# Mutations in a minibinder against Methanospirillum ThiJ

The target is the thiamine biosynthesis protein ThiJ from Methanospirillum.

Target sequence: MRKMLVYIADKMADFEISLTCNLLGKYGWEIIPVAYENAIITASSGLQYVPRFTISEISQDSDIDGIIIPGGFHFEQREELTNLIQAYYHTGKLTAAICAGPQYLARAGLLENTHYTTTMTKESHKELFSGSGEFPFPEKTYIEKPVVRDGTVITAKGVAFIDFSIEILDYFKAFTDESEKREIALRYQPSTY

Starting binder: MRRRKPTEEEREEFRELARAFEQMARDHEENGEPSEEELRRARDEFEDAFMDLFYDEFIFGLN

Predicted starting complex, target first:
């Protein structure tokens, strides 16, 4: 069975990753929620999640396809998360992040030479850190699109959580063809017009 | 719950909270006080305040 890590933290915007997890599960992945501590996580929705492992417990030799990082209102980046992101990037595993989640990729050094997008702006960062912290996102590689895939890195705006899920499944070639991909994508975006 | 933009007073109060948290984090790094547990509690309060004030601006870009 294929395995995918999902980083979970208090105040995460769980809607941003819920479809991705559901579709990966349908296509045969085991979803493995990981957190810094072995404790209950309360998302911004109020829903509670239980980590399967702490990040420190994850062996870099594990047969895991990558890590998915939600956005929301969590900003603590411990060294074990940075090390895991870097190890996965350097061994060709998926590192995917949505909304403010790409900040963890930026601080891990992935985005200097990898195109990306994010919901976070200089303005929102200034509000959060009172202008004292360095804005972690390099300007040269930023792309203003809903979803950006560059090599083994997939990033998205928070509101593009459907396209984010489709891009991740497409990355793994989980769809049999473009017709299935289009059918699944449209299933979650019913015609509004 | 009501969806409204923070007032300038609320923004300034948040900035004071953010500065205080940043100073607590520096003090912990340099000399171990406040304790790790106290710092985590302060981080949680800071993150809650940001979420309460800036949800729409931060998640959806509604300004």

All structures and binding changes described here are computed, and none has been confirmed by measurement.

## Round 1: F60S

Binder Phe60, in helix 2, rests against target Val159. The F60S variant is predicted to keep the affinity of the starting design, which remains the incumbent. Serine only grazes Val159, suggesting that this hydrophobic contact contributes little.

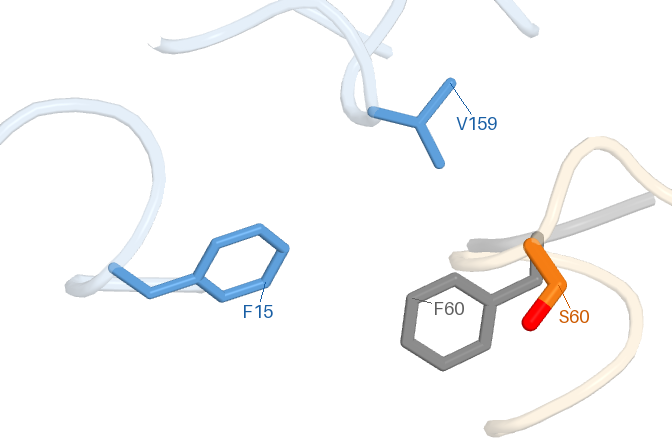
F60S near target Phe15 and Val159, with the old side chain gray, the new one orange and target residues blue. The close-ups each come from a single predicted structure, whose polar contacts are dashed; the description keeps to bonds found in a majority of the models.

## Round 2: F50K

Binder Phe50, in helix 2, contacts target Phe73, Phe75 and Leu128. With F50K, the modelled grip is about the same, and the incumbent stays. Lysine loses Phe75 but keeps the other two and hydrogen-bonds to the Leu128 backbone. Its long aliphatic stem may partly replace the ring.

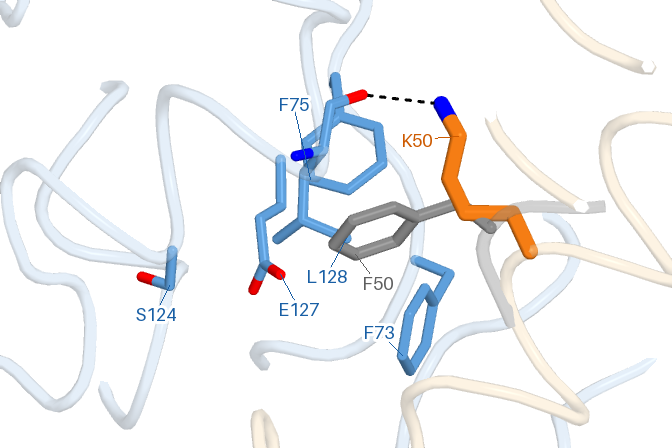
F50K with target Phe73, Phe75 and Leu128.

## Round 3: D44E

Binder Asp44, in helix 2, forms a salt bridge with target Lys11. D44E leaves predicted binding essentially as is and is not adopted. The longer acid loses the bridge and approaches the like-charged target Asp10, so the bridge appears dispensable.

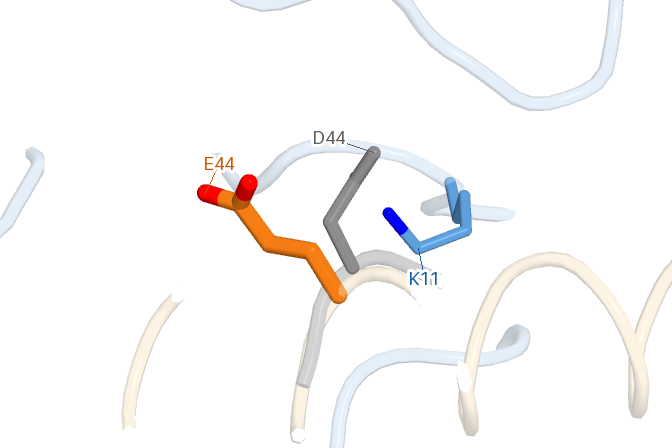
D44E beside target Lys11.

## Round 4: R15E/D44A/F54T

Binder Arg15, in helix 1, pairs with target Glu127 and makes a backbone hydrogen bond to Ser130. In helix 2, Asp44 pairs with target Lys11, and Phe54 lies against target Glu127. The R15E/D44A/F54T variant is predicted to lose affinity and is discarded. All three replacements make only glancing contact. Placing an acid near Glu127 may hurt, but the individual effects cannot be separated.

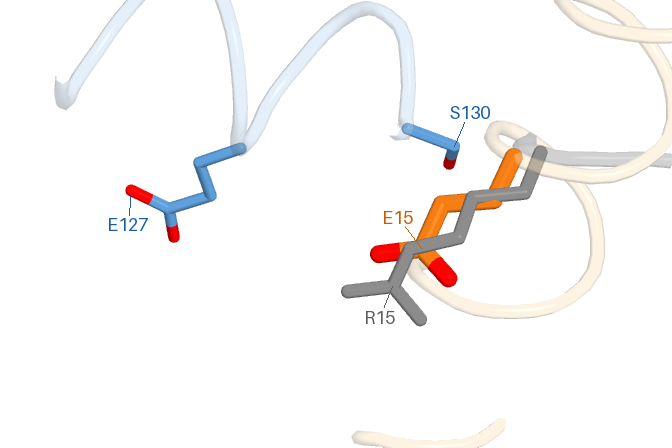
R15E with target Glu127 and Ser130.

## Round 5: E22H

Binder Glu22, in helix 1, hydrogen-bonds to target Ser132. With E22H, the binder is predicted to grip better, and this variant becomes the incumbent. Histidine lies against target Phe129 and hydrogen-bonds to the Leu128 backbone. A ring bearing a hydrogen-bond donor probably suits this site better than a carboxylate.

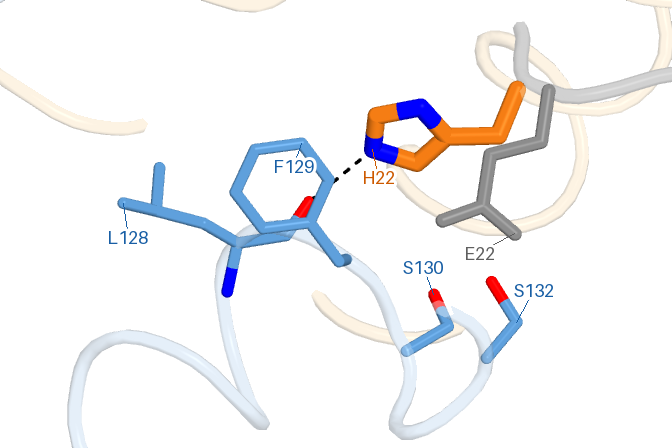
E22H with target Leu128, Phe129 and Ser132.

## Round 6: H22F/R43K/E47D

Binder His22 engages target Leu128 and Phe129. In helix 2, Arg43 forms a salt bridge with target Glu76, while Glu47 contacts target Lys11 and Phe75. H22F/R43K/E47D greatly weakens predicted binding and is rejected. No reliable complex emerges. Losing the histidine donor or shortening the charged side chains could be responsible.

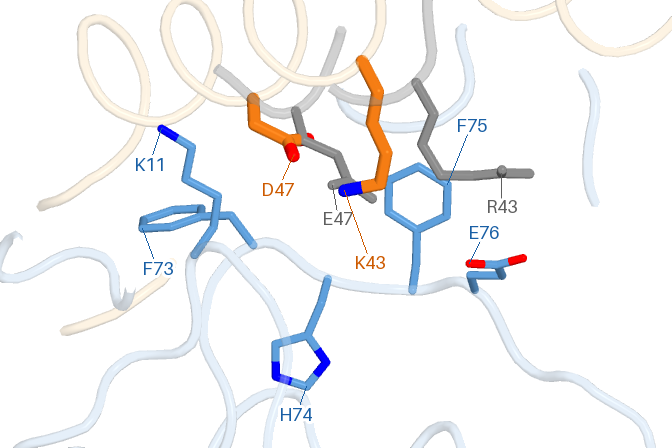
E47D and R43K near target Lys11, Phe75 and Glu76.

## Round 7: H22W

Binder His22 touches target Phe129 and the Leu128 backbone. The H22W variant is expected to roughly match the incumbent's affinity, so histidine stays. Tryptophan reproduces both interactions, consistent with a preference for a ring carrying an NH group, whatever its size.

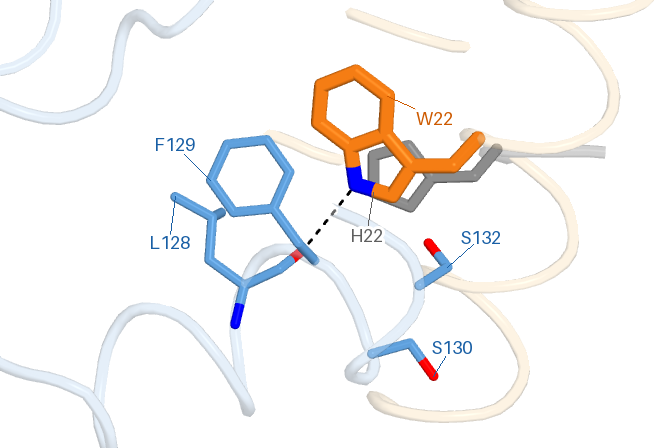
H22W with target Leu128 and Phe129.

## Round 8: F50N

Binder Phe50 sits against target Phe73, Phe75 and Leu128. With F50N, the predicted grip is far worse, and the mutation is dropped. The model finds no dependable binding arrangement. Since lysine is tolerated here, asparagine probably lacks the reach and nonpolar surface to cover this patch.

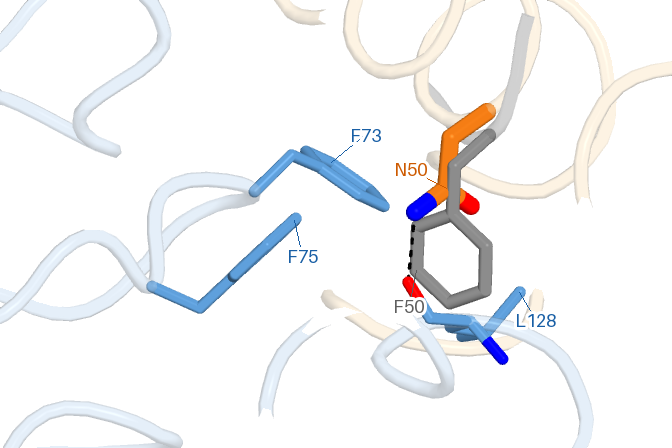
F50N with target Phe73, Phe75 and Leu128.

## Round 9: Y55K

Binder Tyr55, in helix 2, leans on target Phe73. Y55K weakens predicted binding and is not kept. Lysine still reaches Phe73 and adds a hydrogen bond to the target Ser44 backbone, but binder Phe50 and Phe58 lose target Phe75 as other residues meet it. The new bond may not repay the lost aromatic packing.

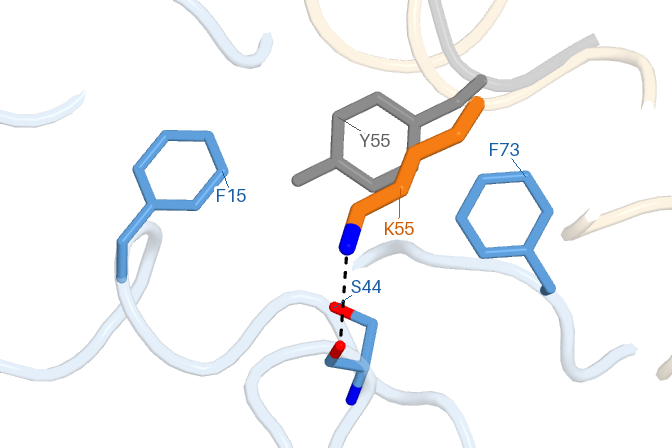
Y55K with target Phe15, Ser44 and Phe73.

## Round 10: F54M

Binder Phe54 covers target Glu127. The F54M variant is predicted to lose much affinity, and the incumbent stands. Methionine scarcely reaches Glu127, and the salt bridge between binder Arg43 and target Glu76 disappears. The rigid ring may help seat helix 2, although the contacts do not fully explain so large a loss.

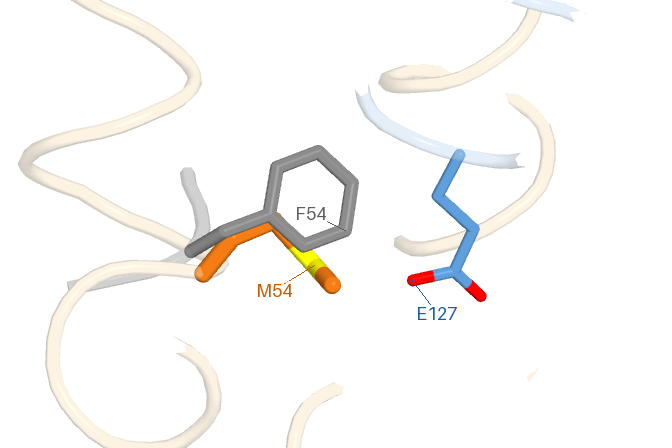
F54M beside target Glu127.

## Round 11: R15Y/F50Y/F58I

Binder Arg15 engages target Glu127 and Ser130, and Phe50 contacts target Phe73, Phe75 and Leu128. Phe58, in helix 2, touches target Phe73, Phe75, Ala100, Met120 and Ser124. With R15Y/F50Y/F58I, the computed grip is about the same, and none is adopted.

Tyr15 replaces the salt bridge with a hydrogen bond and packing. Tyr50 loses Phe75, and Ile58 retains only Phe73. Binder Phe21 and Phe46 now reach target Phe75, perhaps compensating.

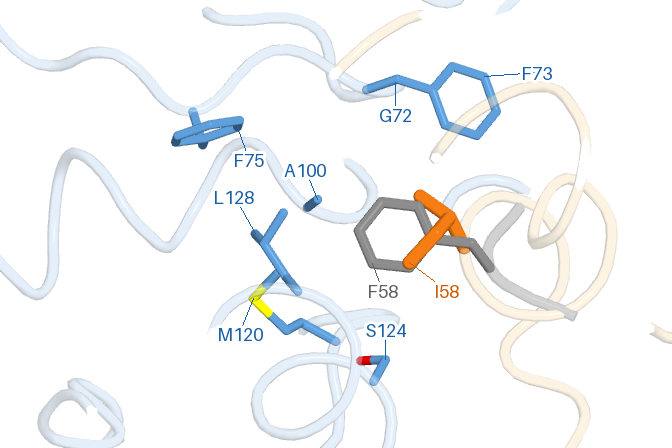
F58I with target Phe73, Phe75, Ala100, Met120 and Ser124.

## Round 12: F14R

Binder Phe14, in helix 1, rests on target Glu127 and Leu128. F14R sharply weakens predicted binding and is discarded. No credible complex is obtained. Although arginine could in principle pair with Glu127, this position probably needs hydrophobic bulk against Leu128.

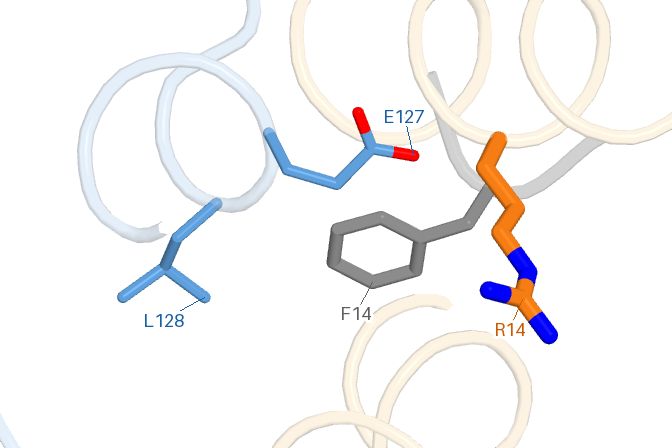
F14R with target Glu127 and Leu128.

## Round 13: R26K

Binder Arg26, in helix 1, just brushes target Ser132. The R26K variant is predicted to retain the incumbent's affinity and does not replace it. Lysine makes no persistent target contact, as fits a peripheral position.

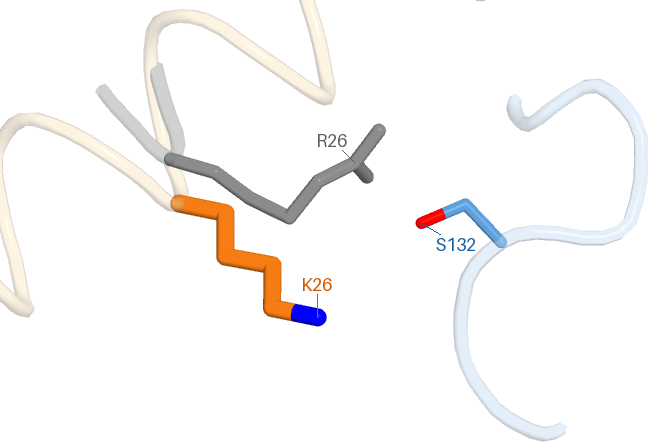
R26K near target Ser132.

## Round 14: I59D

Binder Ile59, in helix 2, nestles against target Phe15 and Phe73. With I59D, the modelled grip is much worse, so isoleucine stays. The binder cannot be placed with confidence. Burying a carboxylate against two aromatic rings, near target Glu16, is probably costly.

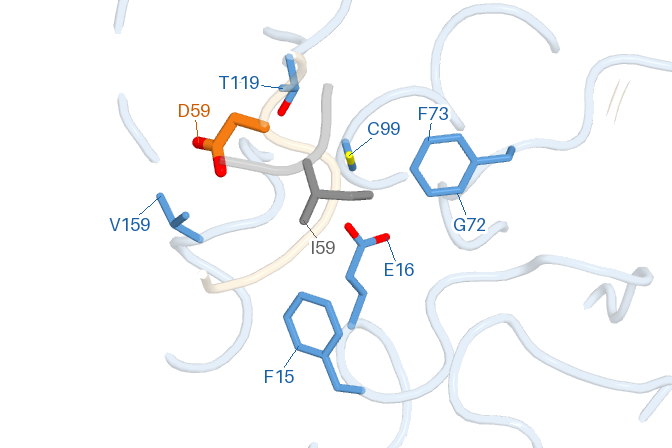
I59D with target Phe15, Glu16 and Phe73.

## Round 15: F46W

Binder Phe46, in helix 2, touches target Leu128. F46W strengthens predicted binding and joins E22H in the new incumbent. Tryptophan spans target Phe75, Leu128 and Phe129 and hydrogen-bonds to the Leu128 backbone, while binder His22 gives up that bond. The broader hydrophobic coverage likely explains the gain.

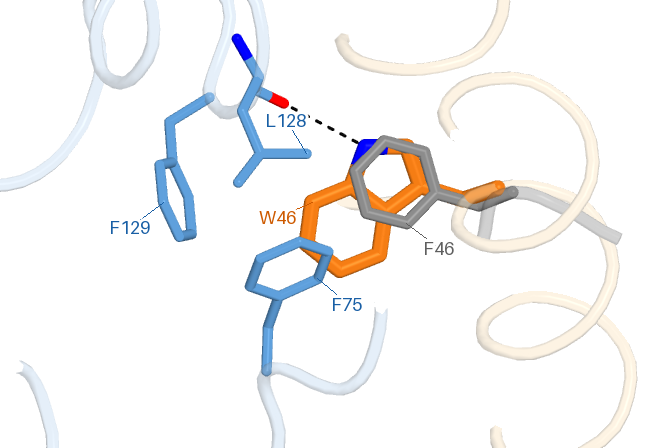
F46W with target Phe75, Leu128 and Phe129.

## Round 16: F14Q/Y55L/I59V

Binder Phe14 contacts target Leu128, Tyr55 contacts target Phe73, and Ile59 contacts target Phe15 and Phe73. The F14Q/Y55L/I59V variant is predicted to lose substantial affinity and is rejected. No trustworthy binding mode results. Each mutation reduces nonpolar surface at a position already found sensitive, but none can be singled out.

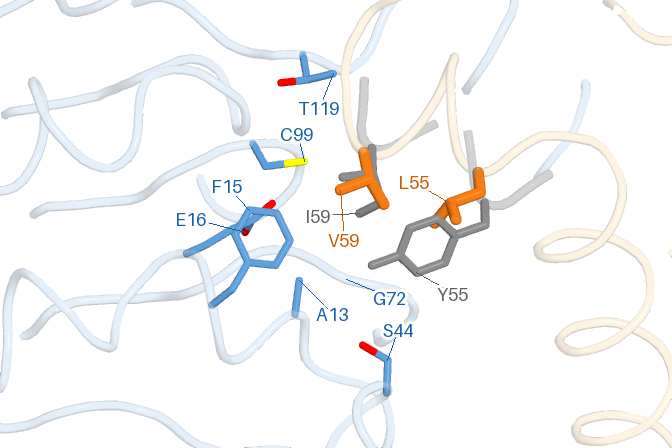
I59V and Y55L near target Phe15, Glu16 and Ser44.

## Round 17: D44N/F50Y/F58M

Binder Asp44 pairs with target Lys11. Phe50 and Phe58 share target Phe73 and Phe75, with Phe50 also reaching Leu128 and Phe58 reaching Ala100, Met120 and Ser124. With D44N/F50Y/F58M, the binder is predicted to grip better, and all three enter the incumbent.

Asn44 hydrogen-bonds to Lys11, Tyr50 keeps all its predecessor's partners, and Met58 loses only Ser124. Binder Arg11 regains a salt bridge with target Glu127. These modest changes do not clearly explain the gain, which belongs to the combination.

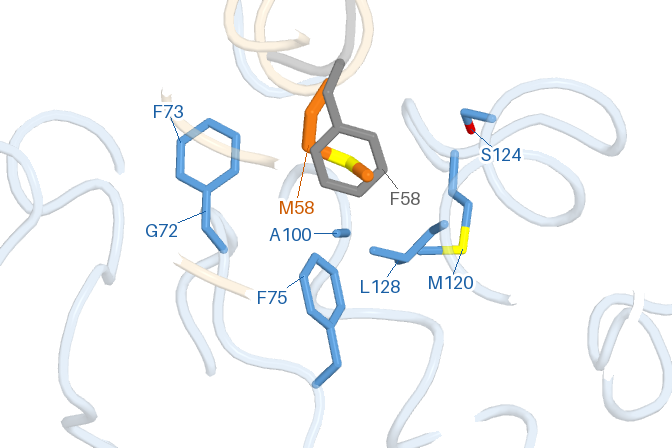
F58M with target Phe73, Phe75, Ala100 and Met120.

## Round 18: F54K

Binder Phe54 lies against target Glu127. F54K weakens predicted binding and is not retained. Lysine forms a salt bridge with Glu127, but binder Arg15 loses its backbone hydrogen bond to target Ser130. As with methionine, a flexible chain seems a poor substitute for the ring, even with a complementary charge.

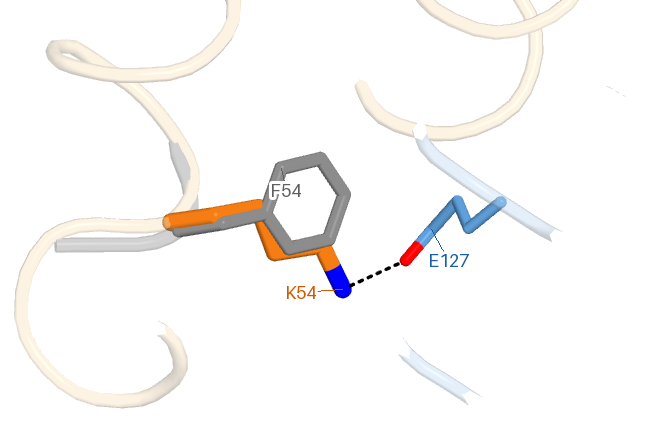
F54K beside target Glu127.

## The resulting design

The best design carries E22H/D44N/F46W/F50Y/F58M. Its interface is modelled with confidence, and it is predicted to bind far better than the starting design.

Final binder: MRRRKPTEEEREEFRELARAFHQMARDHEENGEPSEEELRRARNEWEDAYMDLFYDEMIFGLN

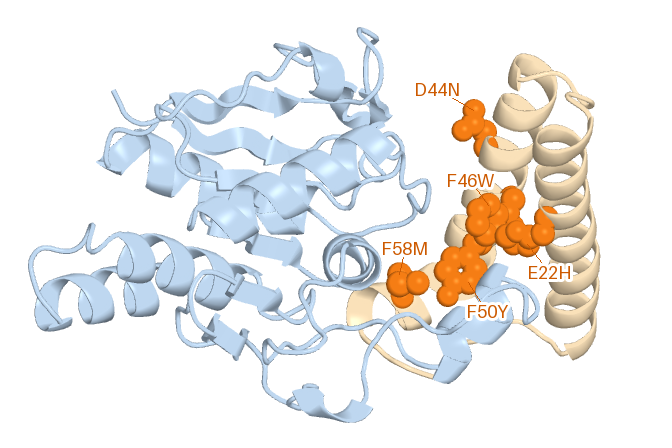
The whole final complex, with the target pale blue, the binder pale orange and side chains differing from the start as orange spheres.

## What the target wants

The predictions favor broad hydrophobic coverage of target Phe73, Phe75, Leu128 and Phe129, mainly from helix 2. Binder position 46 does better with tryptophan, and position 22 with a hydrogen-bonding ring such as histidine or tryptophan. Position 50 appears to need a long or aromatic side chain, while 58 accepts methionine in combination with other changes. Phe14, Phe54, Tyr55 and Ile59 are best preserved, and positions 26 and 60 appear permissive.

Around this core, the favored design places binder Arg11 and Arg15 against target Glu127, Arg43 against target Glu76, and Glu47 and Asp48 against target Lys11. Position 44 does not seem to need a charge.

The predictions disfavor a short polar residue at 50, methionine at 54, and the charged replacements tried at 14, 54, 55 and 59. At 54 and 55, a new salt bridge or hydrogen bond does not make up for losing an aromatic ring.